Scientist: The target is a YxeA family protein from Lactobacillus, and the binder is a 65-residue minibinder.

Target sequence: MFEKFLVPVYVFFLIITNQIPLDHNSWIDRVDPAIPEVISYAQVPKNTQNYLNVQAYNPDTGKKLPYKIERVGGFDPSRQYIKIDHKGQYVRKINYISQTTYLKAINQIDD

Starting design: SEKYEKELKGFPEDVQKLIRAAIKLMGGDEKIIKAFLKQLKKAKDQGINLDAFDIAEIFAKVLAQ

How does this design sit on the target?

Colleague: The structures and outcomes here are all computed predictions, plausible but untested by experiment. The binder's second and fourth helices lay nonpolar side chains against a target helix around F12. The binder loop spanning G47 to L50 forms backbone hydrogen bonds with the target's strands. Binder E13 hydrogen bonds to target T48 and N50, while binder D14 and D54 form salt bridges with target R71 and R30, respectively.

Scientist: The first round changes L to I at position 50, in that binder loop. What happens?

Colleague: The variant is predicted to bind more weakly. The backbone hydrogen bond from binder L50 to target R71 is lost, as is the contact between binder A60 and target V9. Isoleucine branches close to the backbone, which may shift the loop out of position.

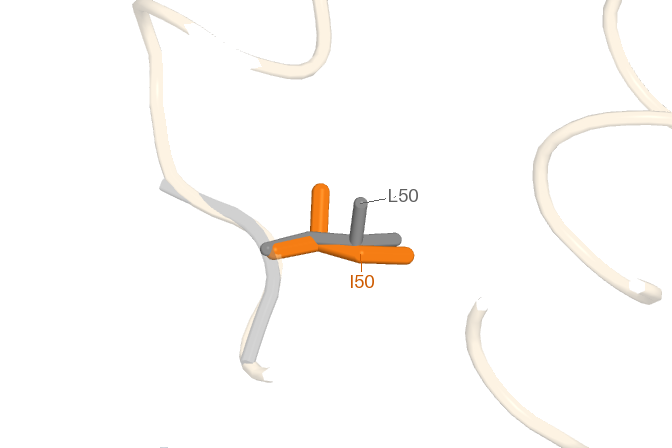
L to I at position 50, with the old side chain gray and the new one orange; target residues, blue in other close-ups, are too distant to appear. Dashes in these pictures mark polar contacts in a single prediction; the discussion ignores those that don't recur across predictions.

Scientist: And D to G at position 51, next door?

Colleague: The predicted effect is negative. Binder D51 sits near the like charge of target D23, so removing it might seem helpful. But glycine makes no lasting contact, and binder L18 loses touch with target I20. Extra loop flexibility may outweigh any relief from repulsion.

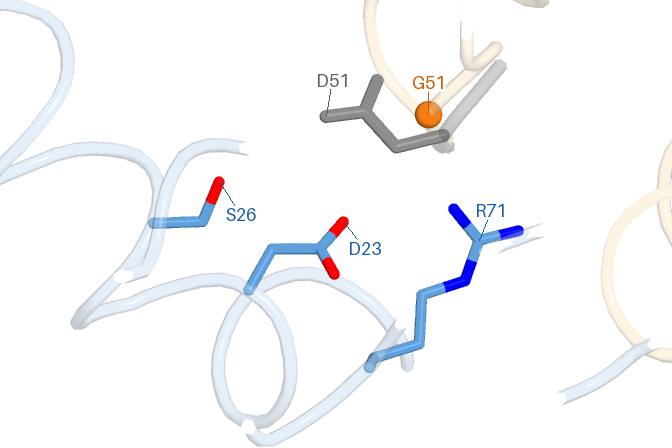
D to G at position 51, with target D23, S26 and R71.

Scientist: What about D to L at position 14, in the second helix?

Colleague: Predicted binding is far weaker, and the binder can no longer be placed reliably. Leucine cannot replace aspartate's salt bridge to target R71, which suggests that this charge pair helps anchor the complex.

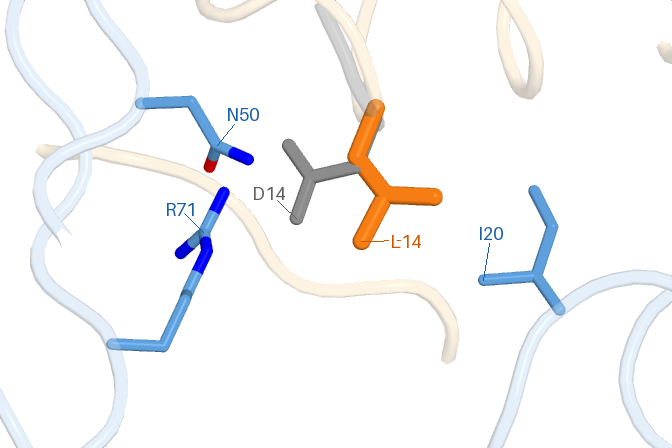
D to L at position 14, overlaid on the earlier design's pose, with target I20, N50 and R71.

Scientist: How does I to F at position 55, in the fourth helix, fare?

Colleague: It is predicted to bind much more weakly. Binder I55 rests against target F12, whereas the variant has no dependable docking arrangement. Both side chains are nonpolar, so the ring's size or shape is probably the difficulty.

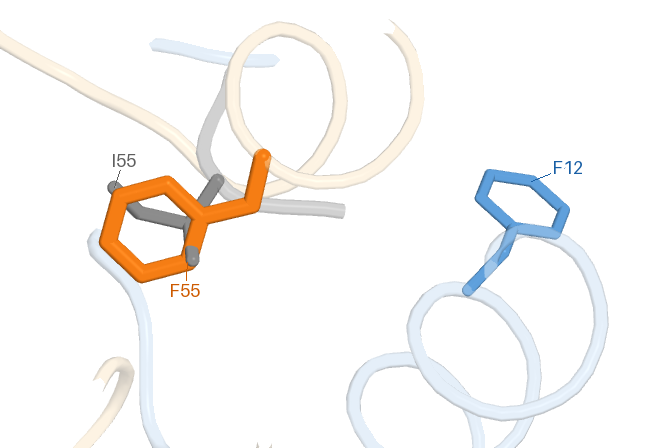
I to F at position 55, with target F12.

Scientist: And A to Y at position 56, beside it?

Colleague: Predicted binding is essentially unchanged, so the starting design remains the current lead. Alanine touches only target F12, while tyrosine also reaches target V9, F13 and I16. Meanwhile, binder L18 loses target I20 and binder A60 loses target V9. There seems to be room for a ring here, but the gains and losses may cancel.

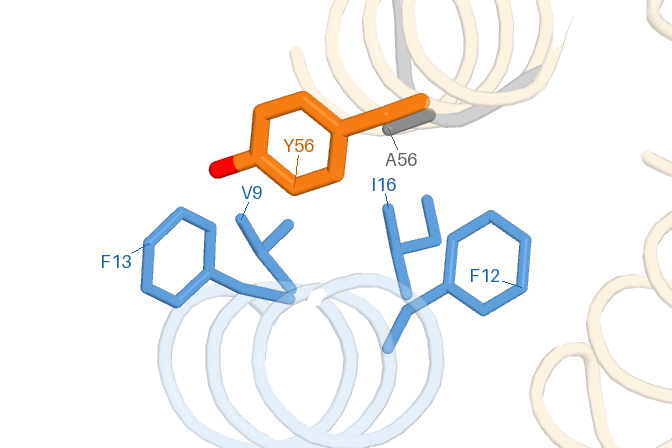
A to Y at position 56, with target V9, F12, F13 and I16.

Scientist: The next round combines D to E at position 14, G to N at position 47 and D to E at position 54. What follows?

Colleague: A large negative effect is predicted, with no trustworthy placement of the binder. Both acids keep their charge but lengthen, possibly misaligning the salt bridges to target R71 and R30. Binder G47 pairs its backbone with target I94 and may need a shape that glycine adopts more easily. Their separate effects are unknown.

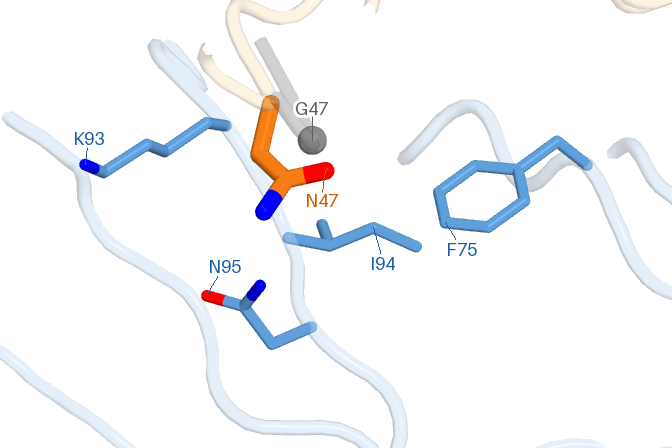
G to N at position 47, with target F75, K93, I94 and N95.

Scientist: What of E to D at position 13, V to M at position 15 and A to V at position 52?

Colleague: Together they are predicted to weaken binding greatly, leaving the new contacts uncertain. A shorter acid might not reach target T48 and N50. Binder V15 only grazes target R71 and binder A52 lies against target I16, so added bulk at either could also interfere.

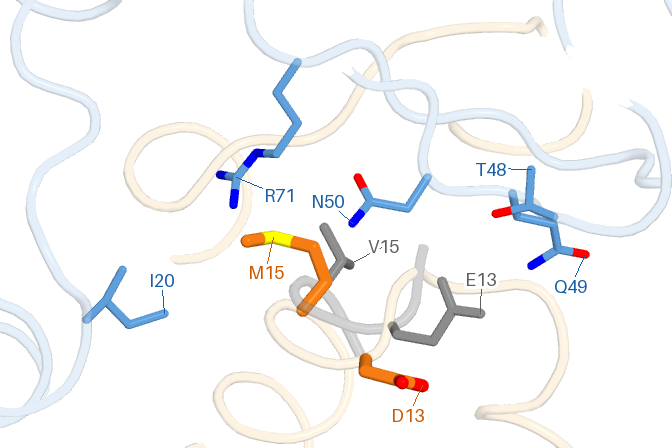
E to D at position 13 and V to M at position 15, with target I20, T48, Q49, N50 and R71.

Scientist: Then V to I at position 15, A to D at position 22 and D to E at position 51?

Colleague: This variant is expected to bind far more weakly and has no settled position. Binder A22 lies against target F12, where burying a charge would probably be costly. The glutamate also retains a negative charge near target D23, and the isoleucine adds bulk, so no single cause is established.

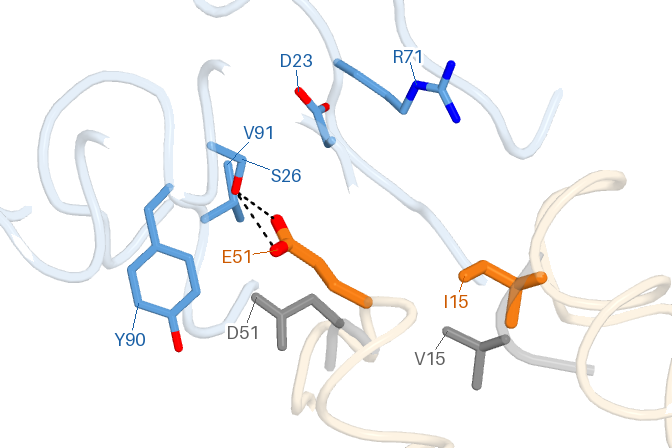
D to E at position 51 and V to I at position 15, with target D23, S26, R71, Y90 and V91.

Scientist: What does E to M at position 13 do alone?

Colleague: Its predicted effect is strongly negative, and the docking becomes unreliable. Methionine has similar reach to glutamate but lacks the carboxylate. Losing the hydrogen bonds to target T48 and the backbone of target N50 is the likely explanation.

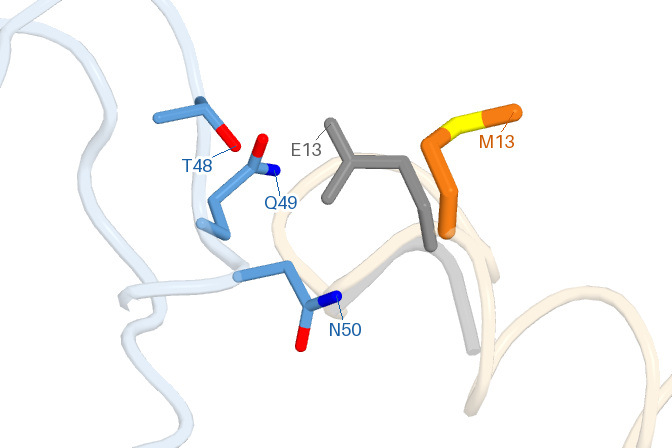
E to M at position 13, overlaid on the earlier design's pose, with target T48, Q49 and N50.

Scientist: And N to A at position 49, back in the loop?

Colleague: It is predicted to bind more tightly and becomes the current lead. Alanine gives up asparagine's hydrogen bond to the backbone of target G73, but nestles against target G73 and V91 and keeps the backbone pairing with target R92. Binder A60 loses its contact with target V9. A smaller side chain may let the loop sit more comfortably along the strands.

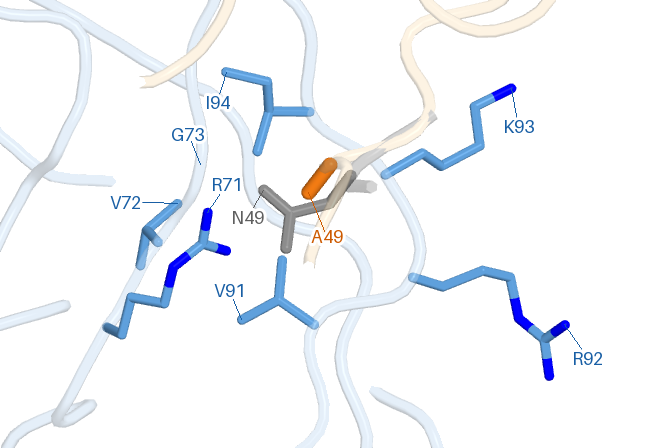
N to A at position 49, with target G73, V91, R92 and their neighbours.

Scientist: From that design, what about F to L at position 36, K to R at position 44 and A to S at position 49?

Colleague: The predicted effect is positive, and all three substitutions carry forward. Serine stays small and restores the hydrogen bond to the target G73 backbone, while keeping the contacts with target V91 and R92. In the binder's third helix, R44 lies against target F75 as lysine did, and position 36 has no stable contact before or after.

Elsewhere, binder E13 gains contact with target Q49 and binder L63 with target V9, while binder A56 loses target F12 and binder F59 loses target P8. Serine is an appealing explanation, but its contribution is not isolated.

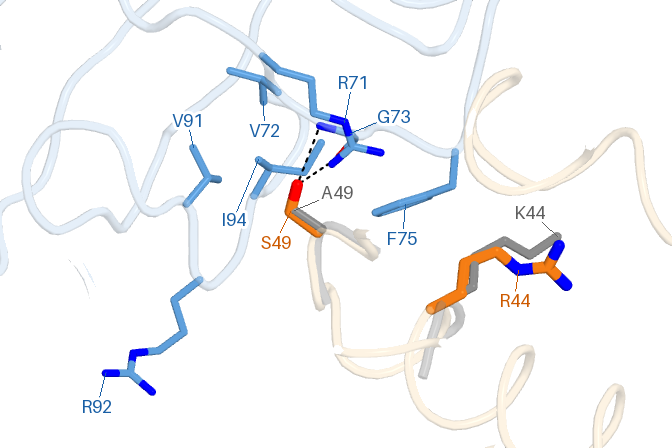
A to S at position 49 and K to R at position 44, with target residues including G73, F75, V91 and R92.

Scientist: How about E to D at position 2, in the first helix?

Colleague: The prediction hardly moves, and the current lead keeps E2. Neither acid makes a sustained contact with the target, and the charge is the same.

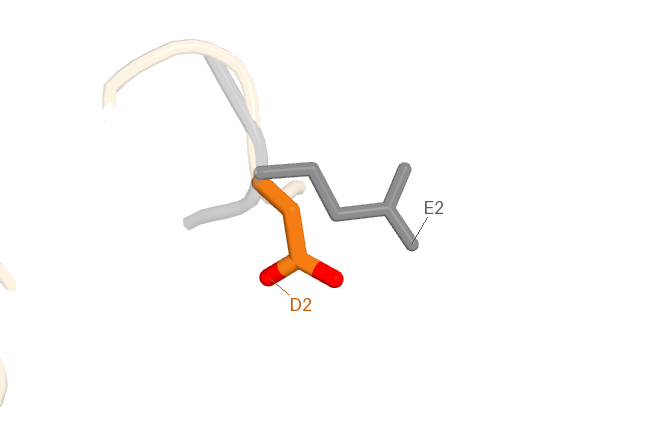
E to D at position 2, with no target residue near enough to draw.

Scientist: Next come A to N at position 21, L to K at position 25 and L to R at position 63. What is their effect?

Colleague: Much weaker binding is predicted, with no credible docked structure. In the current lead, binder A21 touches target I15, binder L25 covers target P8, V11 and F12, and binder L63 meets target F5 and V9. All three substitutions bring polar or charged groups to a greasy surface, which probably compensates poorly for the water they must shed.

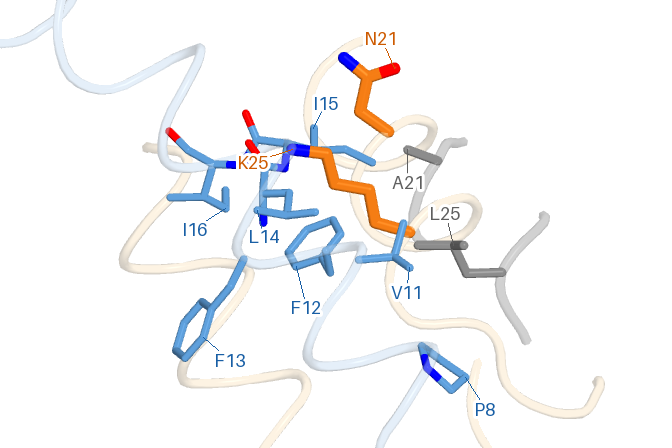
L to K at position 25 and A to N at position 21, overlaid on the earlier design's pose, with target residues including P8, V11, F12 and I15.

Scientist: And G to A at position 10, F to L at position 11 and Q to E at position 46?

Colleague: That combination is predicted to bind more weakly, although local contacts change little. Binder position 10, ending the first helix, still brushes target Q49 and F75, and now G74 too. Binder position 11 keeps its backbone hydrogen bond to target Q49, and position 46 still grazes target K93. However, binder E13 no longer rests against target Q49, nor binder I32 against target F5, which may reflect a small shift in seating.

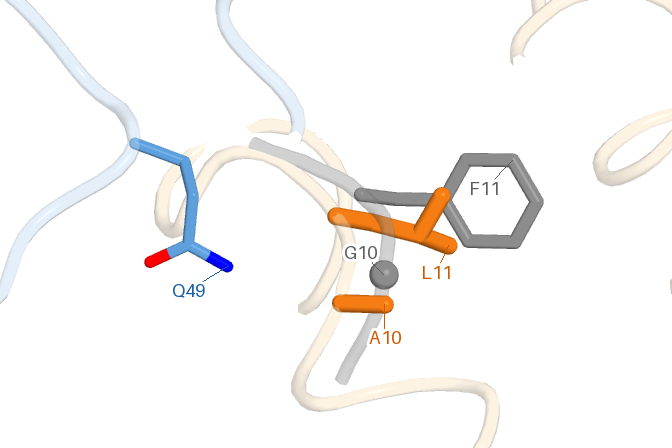
F to L at position 11 and G to A at position 10, with target Q49.

Scientist: What about Q to E at position 46 by itself?

Colleague: The predicted effect is neutral, and the substitution is not kept. Either side chain on the third helix only skims target K93, and the new charge forms no salt bridge. This points to position 10, position 11 or both as the source of the previous round's loss.

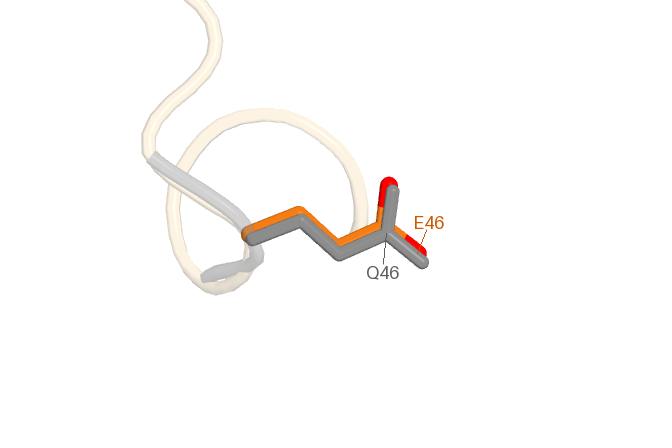
Q to E at position 46, with no target residue near enough to draw.

Scientist: What happens with K to E at position 42, R to K at position 44 and S to N at position 49?

Colleague: Predicted binding falls sharply, and the binder's placement is uncertain. Two substitutions restore starting residues, at the sites facing target F75 and target G73 and V91. The other reverses the charge at binder position 42, which has no regular target partner. Returning to asparagine may cost something, but the starting design docks with K44 and N49, so the contacts do not explain a loss this large.

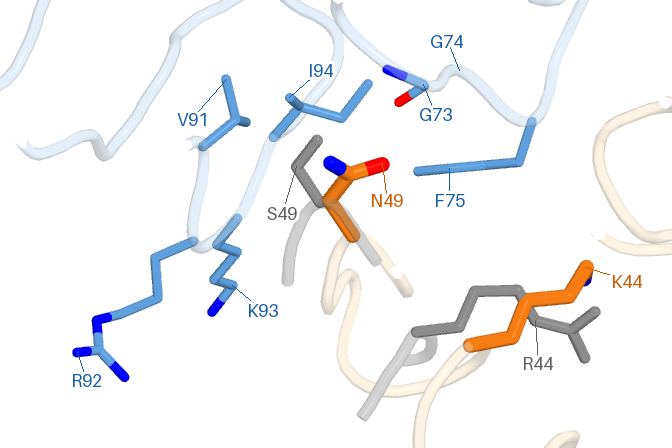
S to N at position 49 and R to K at position 44, with target residues including G73, F75, V91 and R92.

Scientist: And E to D at position 13, D to N at position 14 and L to Y at position 18?

Colleague: The predicted effect is heavily negative, with no reliable arrangement to inspect. These substitutions shorten the acid that reaches target T48, Q49 and N50, neutralize the partner of target R71, and put a bulky ring where leucine meets target F12 and I16. Any of them could contribute.

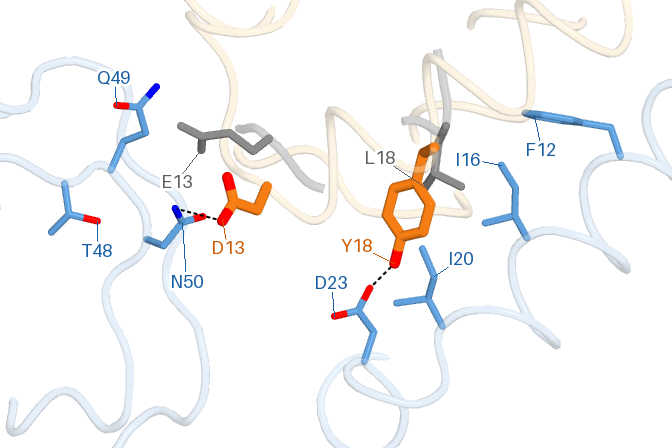
E to D at position 13 and L to Y at position 18, with target residues including F12, I16, T48, Q49 and N50.

Scientist: Which design comes out best overall?

Colleague: The one carrying F to L at position 36, K to R at position 44 and N to S at position 49, reached by way of alanine. It is predicted to bind far more tightly than the start, and its interface is modelled with confidence.

Final design: SEKYEKELKGFPEDVQKLIRAAIKLMGGDEKIIKALLKQLKKARDQGISLDAFDIAEIFAKVLAQ

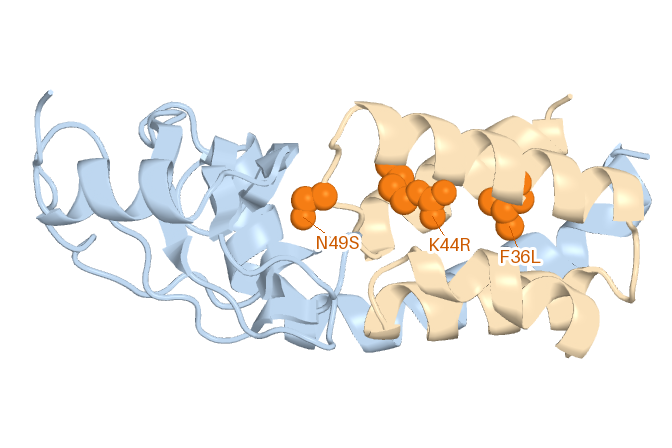
The whole final complex, with the target pale blue, the binder pale orange and side chains that differ from the start as orange spheres.

Scientist: So what does this target want from a binder?

Colleague: The predictions favor a nonpolar face against the target helix around F12, supplied by binder L18, A21, A22, L25, I55, F59 and L63. They favor keeping glutamate at binder position 13 for hydrogen bonds to target T48, Q49 and N50, and aspartate at position 14 for the salt bridge to target R71. Along the target's strands, they favor preserving the backbone hydrogen bonds of binder positions 47, 49 and 50, with a small residue such as serine or alanine at 49. Binder R44 against target F75 belongs to the best combination, though its own contribution is unknown.

They disfavor nonpolar replacements for binder E13 or D14, phenylalanine at 55, isoleucine at 50 and glycine at 51. Combined substitutions also argue against putting polar or charged groups on the nonpolar face. Extra contact alone need not help: tyrosine at binder position 56 touches more of the target with no predicted gain.